The binder covered a mostly helical patch on its target, an ABM domain-containing protein from Sphingobacterium. Lysines, glutamines and threonines lay there among hydrophobic side chains, offering charges, hydrogen-bonding groups and nonpolar surface close together.

Target sequence: MVLLIVFSCGKLFSQEKTEKNMEKGSKQLVRIAEIEVLPEYWEEYKEILLQGARESVEKEEGVVSIFPMEIDSGSYKIRILEIYKSKEAYDQHIQSKHFQFYKTTTLKMIKDLKLVDMKSLDLDLQKKIFIKENGELVNGQ

Starting minibinder, 65 residues: MSKAVKEFKEIVKRIYERRDDLNNPELHEDLDKAFKLMKDANEKEEAEMWKIWKESGLLKWLPEH

All structures here were predicted, and every outcome was computed from their interfaces rather than measured.

Binder helices 2, 3 and 4 met the target from Ile94 to Lys108. Each variant was made from, and compared with, the best design so far, called the reference.

The first variant carried p.Trp53Phe in helix 3, where the binder's tryptophan had hydrogen-bonded to target Gln100 and rested against Thr104. The complex was predicted to bind far less tightly than the reference, and no reliable binding mode emerged. Phenylalanine is aromatic but smaller and lacks the indole NH, so both the hydrogen bond and the fit may have suffered.

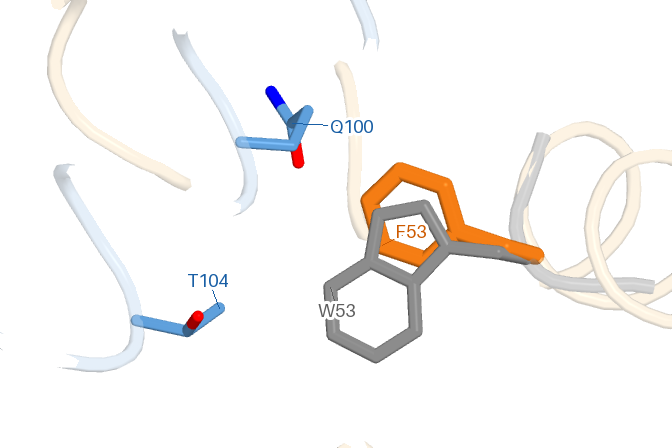
The p.Trp53Phe mutation overlaid on the reference pose near target Gln100 and Thr104, with the old side chain gray, the new one orange and target residues blue. In every panel, a dashed line is a polar contact in that particular model; the text goes by what most predictions agree on, which may be fewer bonds.

Next, p.His28Leu was paired with p.Trp53Leu. Binder His28, in helix 2, had lain against target Leu107 and Lys108, while Trp53 met Gln100 and Thr104. In the model, the pair probably impaired binding severely, leaving the binder's placement uncertain. Leucine could not supply the tryptophan's hydrogen bond, although either mutation might have contributed.

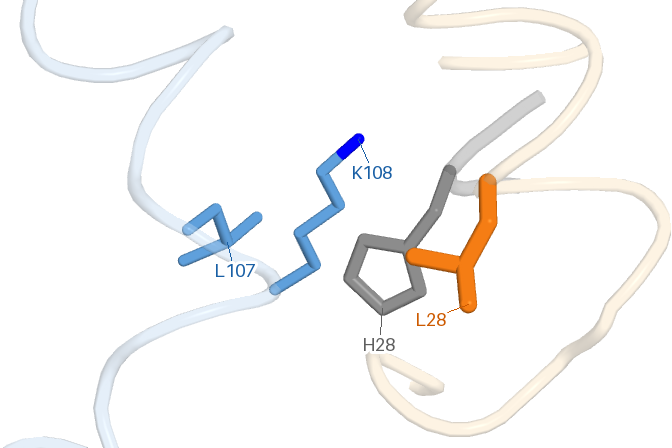
The p.His28Leu mutation overlaid on the reference pose, with target Leu107 and Lys108.

At the binder's C-terminus, p.His65Met replaced a histidine that only grazed target Lys103, Leu107 and Leu113. What it produced was essentially unaltered predicted binding, and it was not kept. Methionine grazed the same residues, and a hydrogen bond appeared between the backbone of binder Leu59 and target Gln100. The terminal contacts were perhaps too light for this exchange to matter.

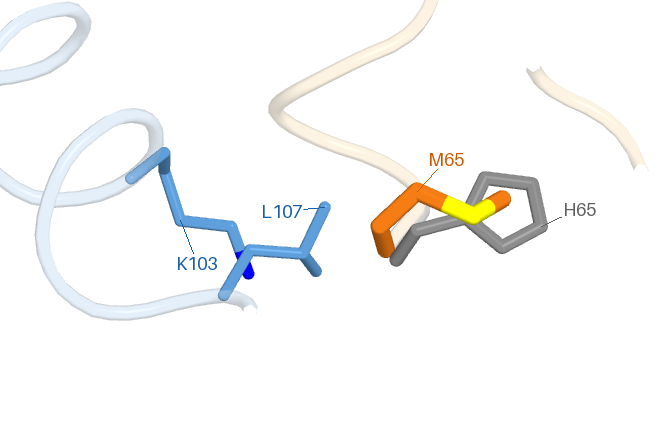
The p.His65Met mutation beside target Lys103 and Leu107.

With p.Trp53Asp, a short acidic side chain replaced the binder's indole at target Gln100 and Thr104. Per the model, this probably lowered affinity sharply, and no dependable contacts could be read. Like phenylalanine and leucine, aspartate lacks tryptophan's broad surface and side-chain hydrogen-bond donor, which suggested a shared cause.

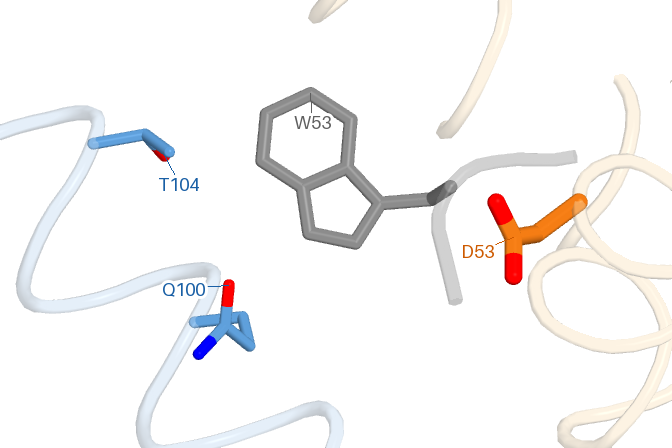
The p.Trp53Asp mutation overlaid on the reference pose, with target Gln100 and Thr104.

Another variant combined p.His28Ile with p.Trp53Leu, changing the binder's partner for target Leu107 and Lys108 and its partner for Gln100 and Thr104. The prediction was a large regression from the reference, without a settled arrangement of the chains. Isoleucine's branched side chain is less suited to helices than leucine's, but the missing tryptophan could have explained both double variants.

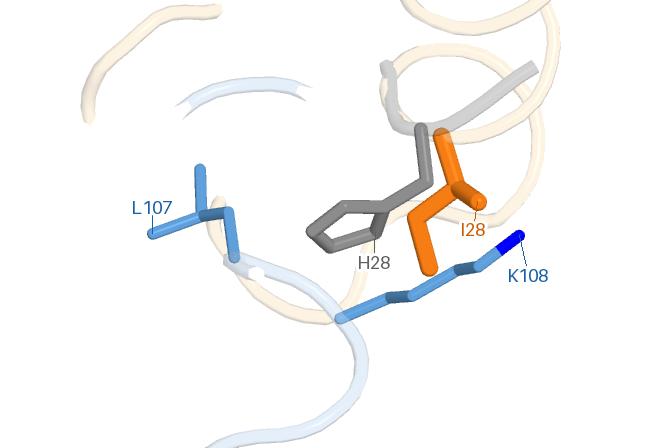
The p.His28Ile mutation overlaid on the reference pose, with target Leu107 and Lys108.

The mutations p.Leu22Glu and p.Glu46Arg came together. Binder Leu22, in a loop, had brushed target Leu107, and binder Glu46, in helix 3, had formed a salt bridge with target Lys97. With the binder so modified, computed affinity fell steeply and the docking became unreliable. Arginine would have put a positive charge near the lysine, a plausible penalty that could not be separated from the loop change.

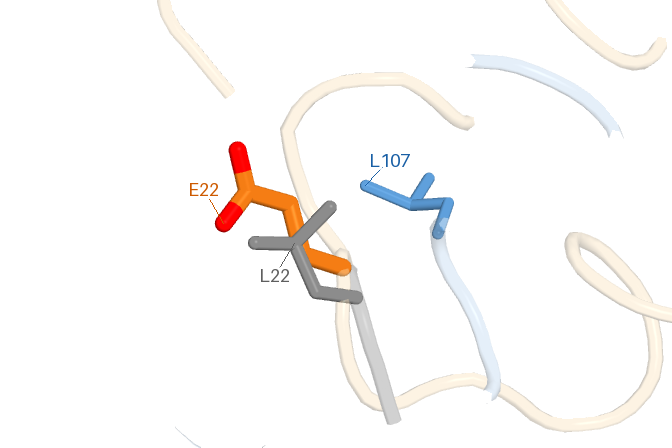
The p.Leu22Glu mutation beside target Leu107.

Then came p.Asp32Leu with p.Leu59Pro. Binder Asp32, in helix 2, had made a salt bridge to target Lys108, and binder Leu59, in helix 4, had sat against target Gln95 and Gln100. This complex was expected to hold together far less tightly than the reference, and its geometry was unresolved. Leucine cannot pair with a charge and proline tends to disrupt helices, so either could have been responsible.

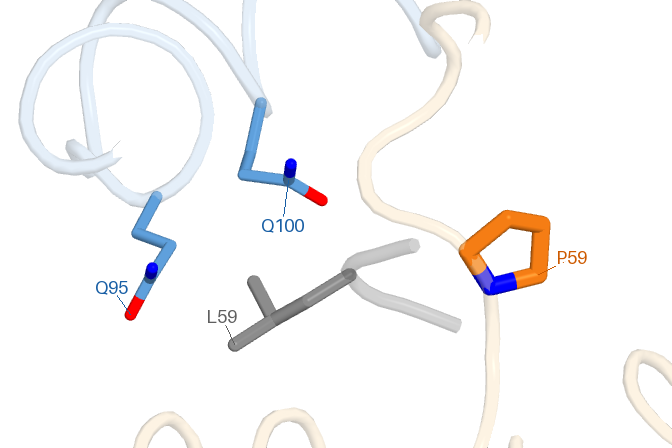
The p.Leu59Pro mutation overlaid on the reference pose, with target Gln95 and Gln100.

In binder helix 3, p.Trp50Gln replaced a ring system that had spread across target Gln95, Ser96, Lys97 and Gln100. By the prediction, it probably impaired binding greatly, with no trustworthy placement of the binder. A narrow, flexible glutamine presumably could not cover the same surface as a flat, rigid indole.

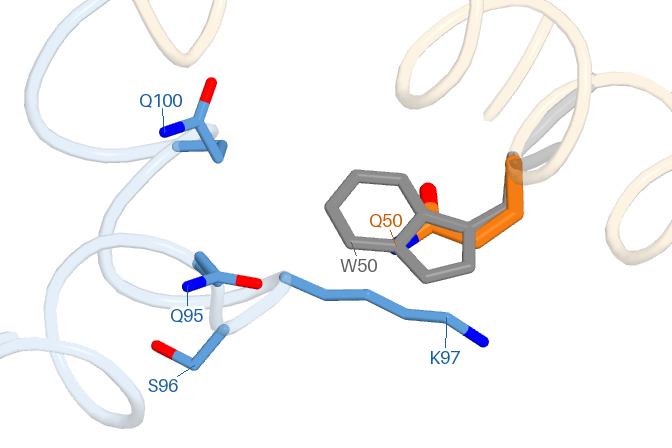
The p.Trp50Gln mutation overlaid on the reference pose, with target Gln95, Ser96, Lys97 and Gln100.

The mutation p.Leu59Gly changed the binder residue lying against target Gln95 and Gln100. What it produced was much weaker modelled binding and no well-defined interface. Glycine has no side chain to pack and makes a helix more flexible, and both effects may have counted.

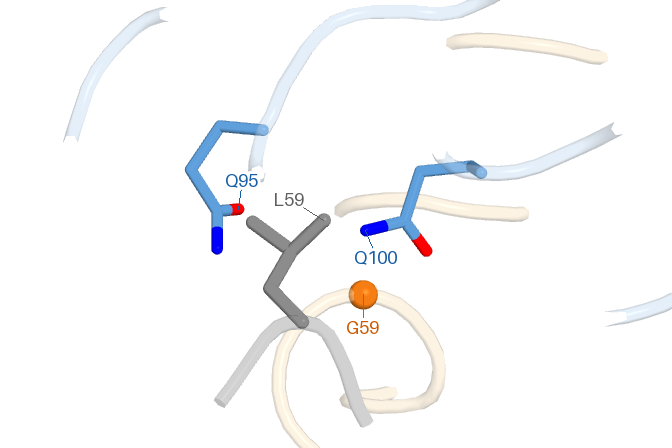
The p.Leu59Gly mutation beside target Gln95 and Gln100.

With p.His28Glu, the binder histidine against target Leu107 and Lys108 was changed alone. Per the model, affinity probably dropped a long way, and the glutamate's contacts could not be established. Although an acid near a lysine might have seemed attractive, the packing of the histidine ring was apparently worth more.

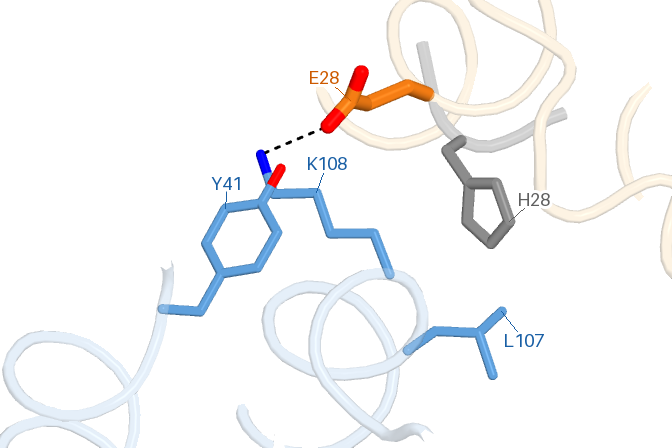
The p.His28Glu mutation with target Tyr41, Leu107 and Lys108.

The next variant joined p.Trp50Leu, at the binder's contact with target Gln95 through Lys97 and Gln100, to p.His65Tyr, at the terminus skimming target Lys103, Leu107 and Leu113. It registered as a large predicted regression, with no convincing bound arrangement. Given the result with glutamine at position 50, losing the tryptophan was the likelier cause, though the tyrosine was never tested alone.

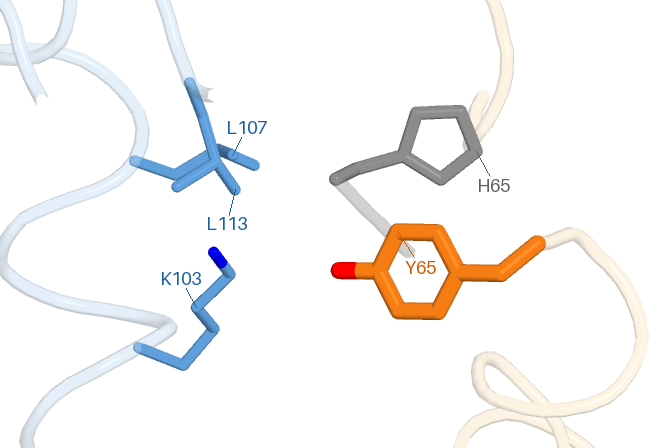
The p.His65Tyr mutation overlaid on the reference pose, with target Lys103, Leu107 and Leu113.

In binder helix 2, p.Phe35Met replaced a ring that had pressed against target Gln100, Phe101 and Thr104. Through this mutation predicted affinity rose, and the variant became the reference. Methionine kept the contacts with Phe101 and Thr104 but left Gln100, which gained a hydrogen bond to the backbone of binder Leu59. A flexible side chain may have let the surfaces settle together better. The hydrogen bond alone was an unlikely explanation, since it had also appeared with p.His65Met.

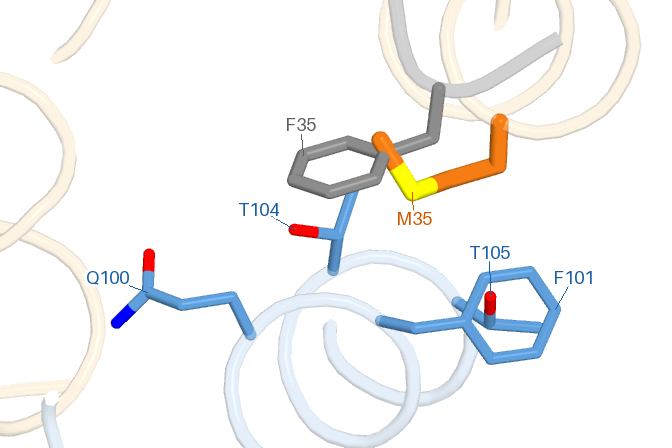
The p.Phe35Met mutation with target Gln100, Phe101, Thr104 and Thr105.

On that background, p.Leu59Gln and p.Leu62Ile altered helix 4. Binder Leu59 had touched target Gln95 and Gln100, and binder Leu62 had touched target Gln100, Lys103 and Thr104. The complex was predicted to bind more tightly than the reference, and both mutations were carried forward. Gln59 retained the packing and the backbone bond to Gln100, while adding hydrogen bonds to the backbone and side chain of target Gln95. Ile62 kept leucine's partners. The new polar bonds were a plausible source of the gain, but neither mutation was isolated.

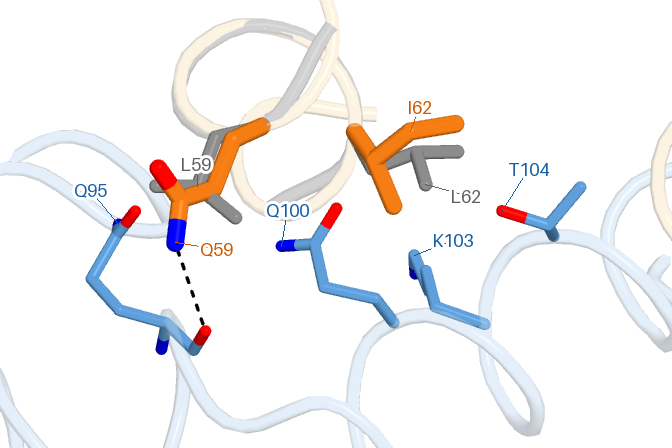
The p.Leu59Gln and p.Leu62Ile mutations with target Gln95, Gln100, Lys103 and Thr104.

The mutation p.His65Gln revisited the binder's terminus, which now lightly touched target Lys103 and Leu107. In the model it probably improved binding, and it joined the reference. Glutamine made only glancing contact with those residues and Leu113, so the contacts did not explain the gain.

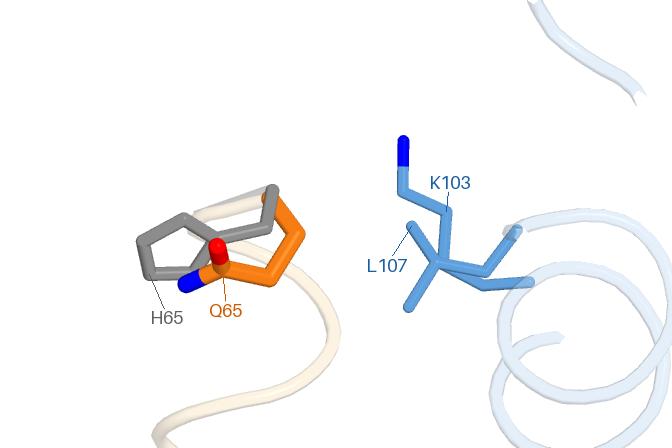
The p.His65Gln mutation beside target Lys103 and Leu107.

Together, p.Asp32Glu and p.Glu46Tyr changed the binder's salt-bridge partners for target Lys108 and Lys97, respectively. What they produced was far weaker predicted binding, and neither was kept. Glu32 still paired with Lys108, whereas Tyr46 merely lay against Lys97. The binder shifted, bringing its Leu27 and Leu31 onto target Leu107 and its Trp53 onto target Thr104. Meanwhile binder Gln59 lost its hydrogen bond to the target Gln95 side chain, and binder Trp50 and Ile62 left target Ser96 and Gln100, respectively. Either the missing charge pair or the longer acid at position 32 might have driven the shift.

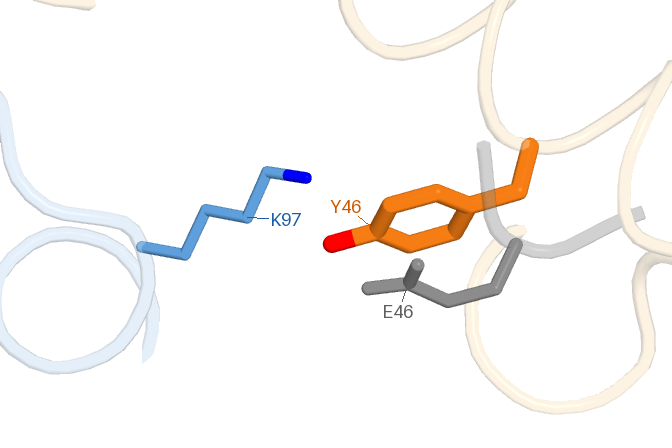
The p.Glu46Tyr mutation beside target Lys97.

In a binder loop, p.Asn23Lys changed a residue without any lasting target contact. Per the model, it probably did not alter affinity, and the reference stood. Lysine found no steady partner either, presumably because the position lay away from the interface.

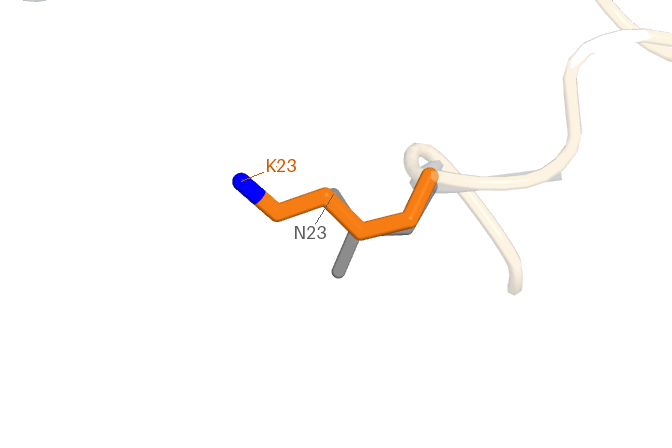
The p.Asn23Lys mutation, with no target residue near enough to be drawn.

The best design overall carried p.Phe35Met, p.Leu59Gln, p.Leu62Ile and p.His65Gln. It was predicted to bind far better than the starting design, with a confidently modelled interface.

Final sequence: MSKAVKEFKEIVKRIYERRDDLNNPELHEDLDKAMKLMKDANEKEEAEMWKIWKESGLQKWIPEQ

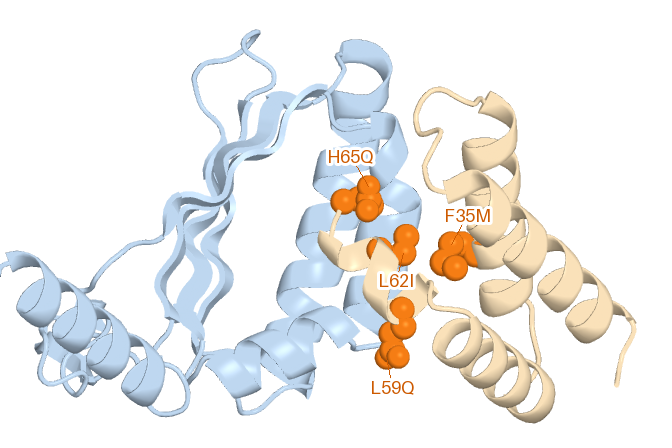
The whole final complex, with the target pale blue, the binder pale orange and side chains that differ from the start as orange spheres.

Against this target, the predictions favored tryptophans at binder positions 50 and 53, the first covering target Ser96, Lys97 and Gln100, the second hydrogen-bonding to Gln100. They favored keeping binder His28 against target Leu107 and Lys108. They also supported binder Asp32 and Glu46 opposite target Lys108 and Lys97, although these acids were changed only in double variants.

Around those anchors, the predictions preferred flexible methionine at binder position 35, against target Phe101 and Thr104, and a hydrogen-bonding glutamine at 59, facing target Gln95, in combination with isoleucine at 62. Glutamine was favored at 65 for reasons that remained unclear. The changes to avoid, by the same predictions, were smaller replacements for either tryptophan, glutamate at 28 and glycine at 59, and, less certainly, proline at 59 or the loss of either salt bridge.